# Recognizing a loop surface on a sugar acetyltransferase with a nanobody

A surface that mixes exposed hydrocarbon with charged and polar groups poses a double problem. A binder must shield the nonpolar patches from water while supplying partners for the polar groups it covers. Here that surface is formed by loops of dTDP-3-amino-3,6-dideoxy-alpha-D-galactopyranose 3-N-acetyltransferase, and the binder is a nanobody. All structures and outcomes below are predictions from a structural model, plausible but untested by experiment.

Target sequence: MNNIKKTAIIKDSKVGRRTKIWEFANVYGCDIGDDCNIGSYVEVQNDVKIGHRVTISSHAFICSLVTIEDDVFVGHGVTTINDIHPPSYKRTGSKDQWKKTLIKKGAVIGSNATIFPVTIGENAIVGAGAVVTKDVSDNCVVTGNPAKIVNRKST

Starting nanobody: QVQLVESGGGLVQAGGTLKLSCAASGSITDILRQAWYRQAPGKQRELVASILWTDTTKYADSVKGRFTISKDNAENTLYLRMNSLKPEDTAVYYCKALILVGFDLEFYWGQGTQVTVSS

In silico complex, binder last:
């Protein structure tokens, strides 16, 4: 049994067992696994896949073509990007120029980070407010704008 | 300031049971990863067990089936229940946590608690 608040909008989506979706979330066209927490005012767009035991904190924006694996923590207000060159004349609903993002298991994404189309490795840590424009290797810690590897362990 | 304080160590006979606690205090937003490490004399510090905020656990092969990691989120306290203790479990046991303080993610360590297992 999942627990979806009355003010959340869920459309054309699979939502796993014991997953909680909080007030004013907007979730459509996506798959969400078991035991997740989807915070208030989160948007999860179509063609997103979310694994198990994922936390997406309030106000995060998870755009189309993002895959989030198990045990990932997404901080408040995290923004993902799938259109690097978004001139308004391209707003036709076509996905032909959109790019994919993969956030691998156990990664921690700090609050207000901006995630460009990249792969974020297993157990990586993205510092709060980081702007991630390149892939992050497994077990690495990155911070800053643009995000750079820092000298400390993610584990 | 965040602090981790271990307790529950001591001297115990082989085959015995001991329960370690690690209380986290200070300004804490979330605790995302928690673990027990140990360091025996003359050896490197090694992972014993870990638990995520999701309750997902992992154990070193040397302790599987004998040790149980658990947590109490309301009390910000991490536990390690150690059964069937052996002399080779003798070590200083440390807790480690990845803690969110406001927007900052940092690792914290406790000061350690001694566990001695006599034959």

Residues are numbered sequentially along each chain, without an antibody numbering scheme. At the outset, the nanobody's CDR1 lies against the target's Phe73, Val108 and Ile125, CDR2 meets Asp71 and its neighbors, and CDR3 stretches from Ser111 to the end of the target chain. Each mutant is made from, and compared with, the best design so far, called the working design.

## 1. L100E

L100E, in CDR3, is predicted to bind better. The nanobody's Leu100 has no lasting contact with the target, whereas glutamate hydrogen bonds to the target's Ser111, including its backbone. Putting an idle position to use probably accounts for the gain, although nearby packing rearranges and the nanobody's Thr54 loses its bond to the target's Asp71. The mutation is carried forward.

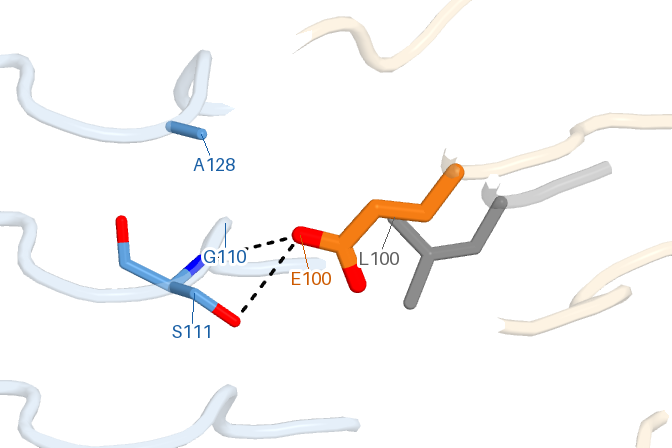
L100E beside the target's Gly110, Ser111 and Ala128, with the old side chain gray, the new one orange and target residues blue. In every panel, a dashed line is a polar contact in that particular model; the description keeps to bonds found in a majority of the models.

## 2. L98R and F103E

Together, L98R and F103E in CDR3 are predicted to be severely damaging. In the working design, Leu98 rests on the target's Val108 and Ile125, and Phe103 on its Asn112. The mutant cannot be placed reliably on the target. Charges are likely poor substitutes for this nonpolar packing, but either mutation could be responsible. Both are dropped.

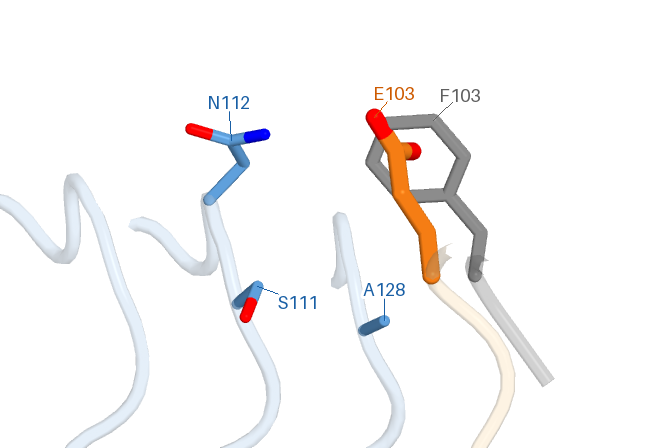
F103E, with the mutant overlaid on the earlier pose, near the target's Ser111, Asn112 and Ala128.

## 3. F107W

With F107W in CDR3, the modelled interaction gets much weaker. Phenylalanine lies against the target's Ile125, Ser154 and Thr155. Tryptophan still touches the last two and hydrogen bonds to the Ser154 backbone, but loses Ile125. The new bond apparently cannot repay the lost hydrophobic contact, and Phe107 stays.

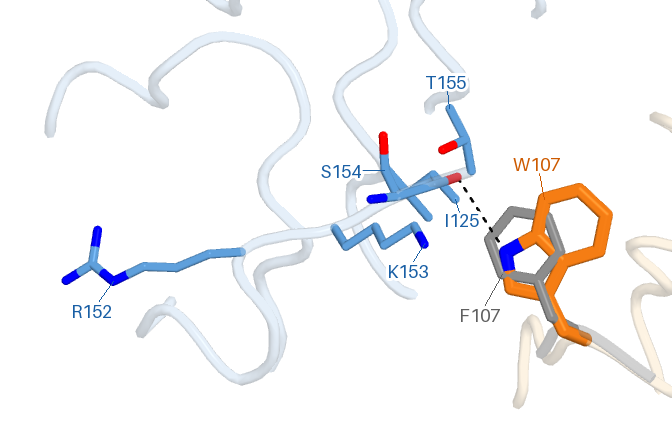
F107W among the target's Ile125 and Arg152 to Thr155.

## 4. L32V

L32V, in CDR1, gives a far poorer predicted binder. Leucine sits against the ring of the target's Phe73, and with valine the model finds no dependable binding arrangement. Valine, one carbon smaller, may be too short to reach the ring. Leucine is retained.

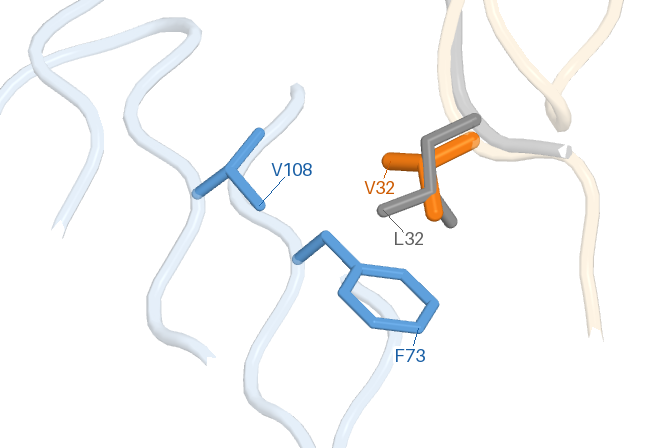
L32V next to the target's Phe73 and Val108.

## 5. D30R

The predicted effect of D30R, in CDR1, is positive. Aspartate only grazes the target's Phe73, whereas arginine lies against it and hydrogen bonds to the target's His76. The nanobody's Leu105 also regains a contact with the target's Val108. Arginine seems to suit this spot because its long stem can cover a ring while its tip reaches a polar partner. It joins the working design.

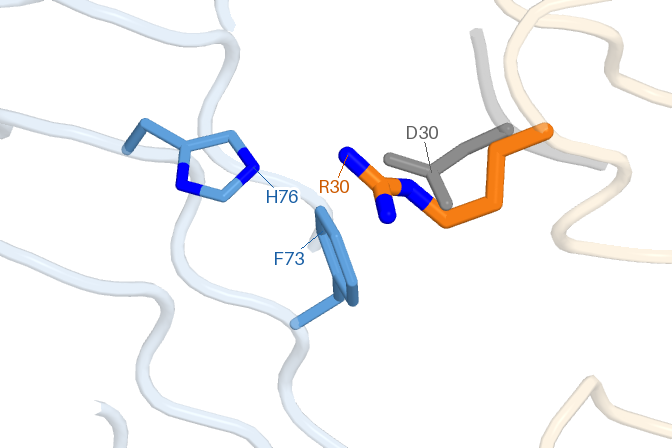
D30R with the target's Phe73 and His76.

## 6. T56S

T56S, in CDR2, is predicted to be tolerated, with little change either way. Threonine and serine both make only glancing contact with the target's Arg53 and Asp71, so the methyl group that distinguishes them appears to contribute little. Thr56 remains.

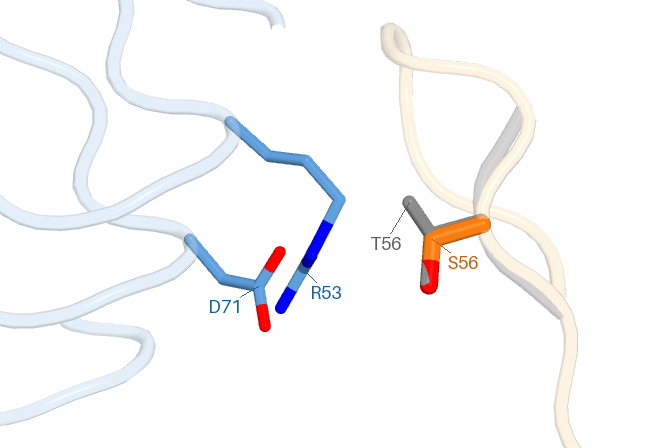
T56S near the target's Arg53 and Asp71.

## 7. W53F and T54S

Combining W53F and T54S in CDR2 is predicted to be advantageous. Phenylalanine gives up tryptophan's hydrogen bond to the target's Thr55, but keeps the packing against Thr55, Val72 and Phe73 and extends it to Asp71. Where Thr54 merely brushed the target's Arg53, Ser54 hydrogen bonds to Asp71. The nanobody's Thr56 now bonds to both of these charged target residues.

The smaller side chains may let the loop settle closer, though their separate contributions are unknown. Both mutations are kept.

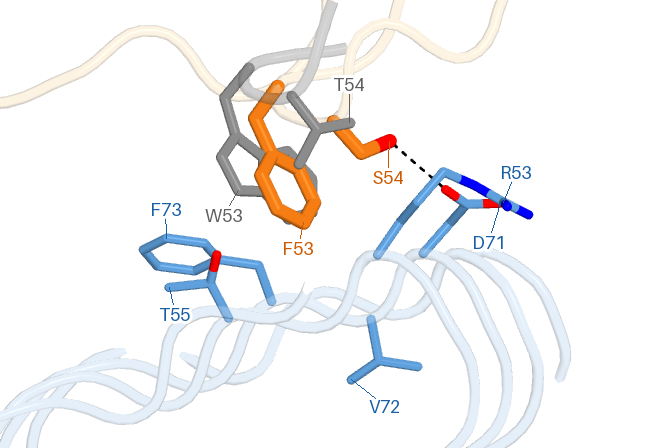
W53F and T54S facing the target's Arg53, Thr55, Asp71, Val72 and Phe73.

## 8. F53L

The F53L mutant, altered in CDR2, is predicted to bind far worse. Of the target residues that phenylalanine covers, leucine keeps Asp71 and loses Thr55, Val72 and Phe73. The nanobody shifts: its Arg30 leaves the target's Phe73 and His76 for Arg53 and Thr55, and its Arg33 loses a bond to the target's Ser154 backbone. A broad aromatic face at position 53 seems to hold the pose in place, so phenylalanine stays.

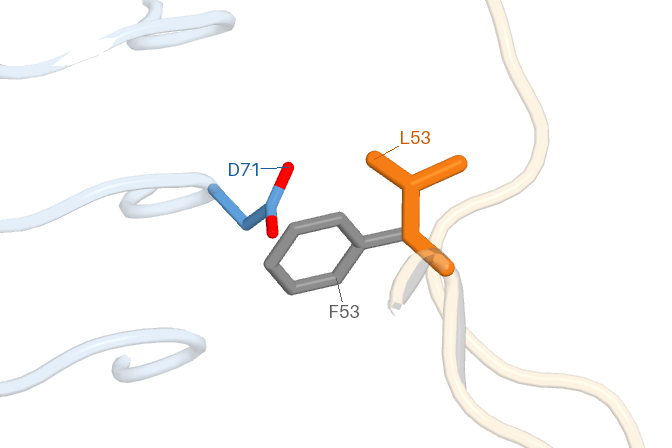
F53L beside the target's Asp71, with the old binder overlaid on the new pose.

## 9. L98F

For L98F, in CDR3, the predicted effect is strongly negative. Both side chains touch the target's Ile125, and the nanobody's Leu105 even gains a contact with the target's Gly127. The contacts do not explain the result, though the rigid ring may fit less comfortably. Leu98 is retained.

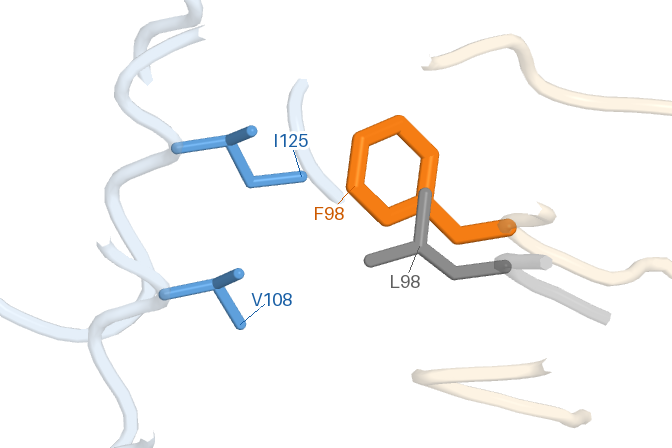
L98F alongside the target's Val108 and Ile125.

## 10. L52Y

L52Y, in CDR2, is predicted to be highly damaging. Leucine fits against the target's Asp71, while the tyrosine mutant has no convincing docked structure. The longer side chain may crowd the region where the loop hydrogen bonds to that aspartate. The mutation is discarded.

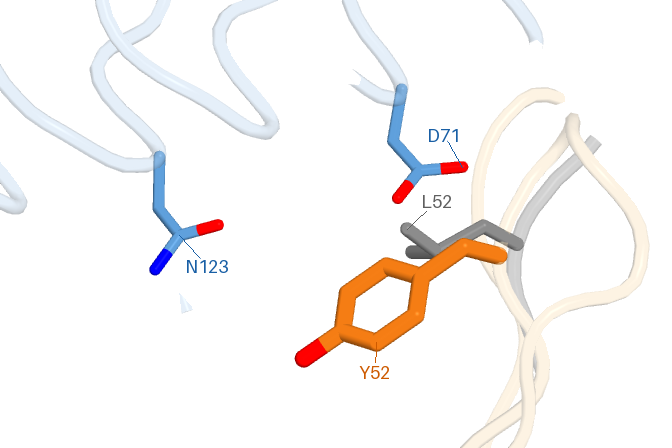
L52Y, with the mutant overlaid on the earlier pose, near the target's Asp71 and Asn123.

## 11. L32F and F107Q

With L32F in CDR1 and F107Q in CDR3, the modelled interaction gets weaker. The nanobody takes a different pose, in which Phe32 touches the target's Val108 as well as Phe73. Gln107 holds none of the contacts that phenylalanine made with the target's Ile125, Ser154 and Thr155. That loss is a plausible cause, but the extra bulk at position 32 may also matter. Neither mutation is kept.

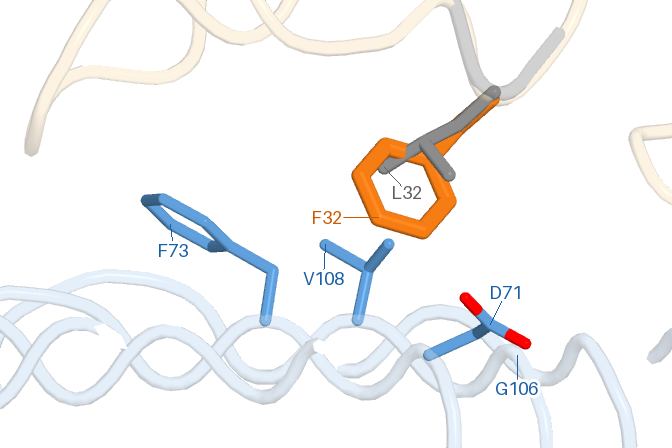
L32F near the target's Asp71, Phe73, Gly106 and Val108, with the old binder overlaid on the new pose.

## 12. L32W

L32W, in CDR1, yields a much poorer predicted binder. Leucine touches the target's Phe73, and tryptophan spreads over Asp71 and Val72 too, but with the nanobody in another pose. The large ring system probably cannot fit the original arrangement, so a wider local contact need not mean a better interface. Leucine stays.

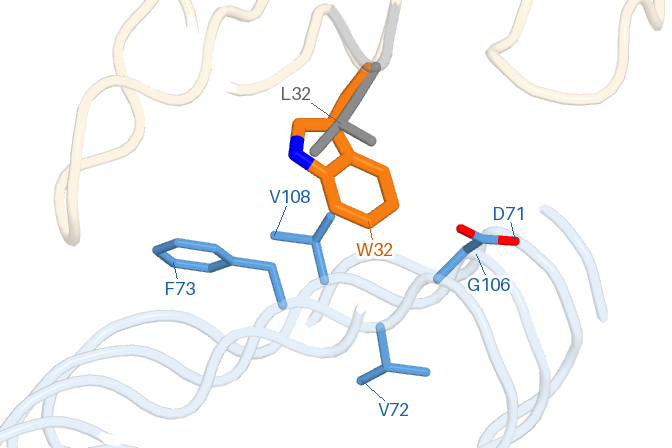
L32W near the target's Asp71, Val72, Phe73 and Val108, with the old binder overlaid on the new pose.

## 13. T29S and L32I

The mutant carrying T29S and L32I in CDR1 is predicted to bind better. Position 29 makes no persistent contact as either threonine or serine. Isoleucine keeps leucine's contact with the target's Phe73 and adds Val108, while the nanobody's Arg30 gains a hydrogen bond to the target's Ser57 and packs against His76.

Isoleucine offers the same volume as leucine in a different shape, which may fit better, but an indirect effect of Ser29 cannot be excluded. Both mutations enter the working design.

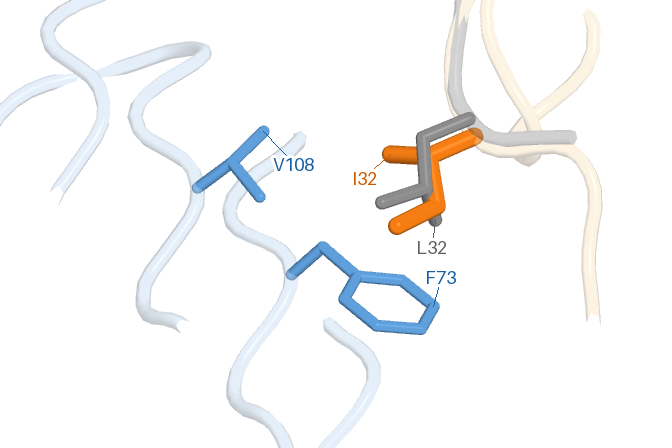
L32I with the target's Phe73 and Val108.

## 14. T56S and I99V

T56S in CDR2 with I99V in CDR3 leaves predicted binding essentially unchanged. Serine preserves threonine's hydrogen bonds to the target's Arg53 and Asp71, again suggesting that the methyl group is dispensable. Neither isoleucine nor valine at position 99 engages the target steadily. The working design stands.

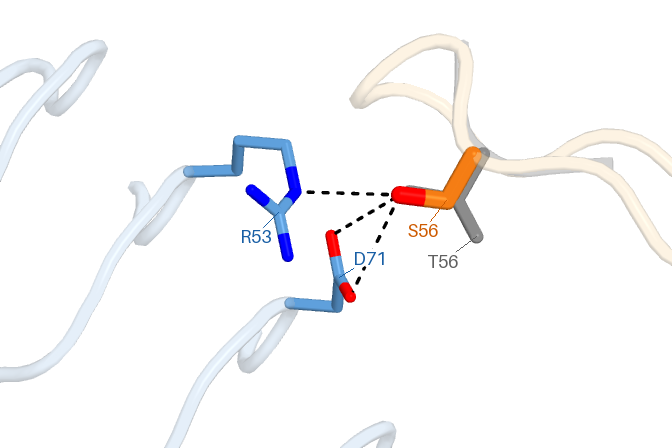
T56S with the target's Arg53 and Asp71.

## 15. S54T and F107L

Pairing S54T in CDR2 with F107L in CDR3 is predicted to be very damaging. Thr54 keeps serine's contact with the target's Arg53 and its bond to Asp71, although the neighboring Phe53 loses its packing on the target's Asp71 and Val72. Where Phe107 lies against the target's Ile125 and Ser154, leucine only skims Lys153 and Ser154. Losing Ile125 echoes the other replacements at position 107, but the disturbance in CDR2 may share the blame. Both mutations are dropped.

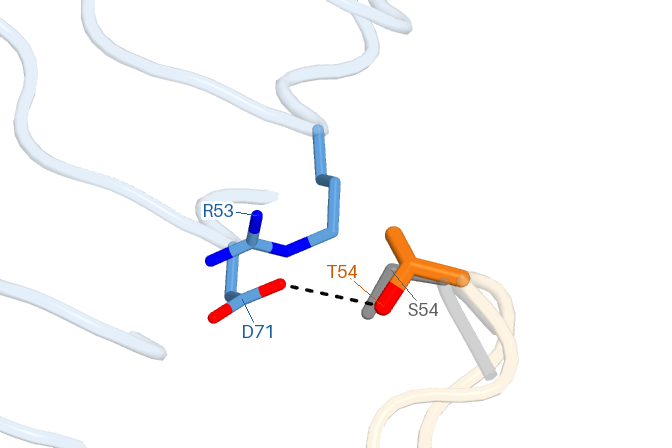
S54T beside the target's Arg53 and Asp71.

## The resulting design

The best design is mutant 13, which carries T29S, D30R, L32I, W53F, T54S and L100E. It is predicted to bind far better than the starting nanobody, and its interface is modelled with confidence.

Final nanobody: QVQLVESGGGLVQAGGTLKLSCAASGSISRIIRQAWYRQAPGKQRELVASILFSDTTKYADSVKGRFTISKDNAENTLYLRMNSLKPEDTAVYYCKALIEVGFDLEFYWGQGTQVTVSS

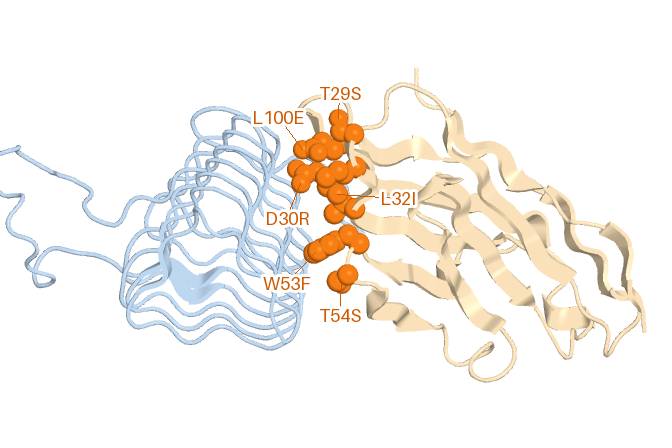
The whole final complex, with the target pale blue, the nanobody pale orange and side chains that differ from the start as orange spheres.

## What this target wants from a binder

The predictions favor closely sized nonpolar side chains over the target's Phe73, Val108 and Ile125. On the nanobody, that means isoleucine or leucine at 32, leucine at 98, an aromatic ring at 53, and phenylalanine at 107 to reach Ile125. Leu52, Phe103 and Leu105 extend the packing.

Around this core, the model favors polar groups with definite partners. The nanobody's Arg30 reaches the target's Ser57 and His76, its Glu100 meets Ser111, and small hydroxyl side chains at 54 and 56 engage Asp71 and Arg53. The nanobody's Arg33 and Lys96, never varied, bond to the target's backbone.

The predictions disfavor larger rings at nanobody positions 32, 52, 98 and 107, smaller side chains such as Val32 or Leu53, and charges placed together at 98 and 103. An added contact appears to help only when the existing packing and pose largely survive it.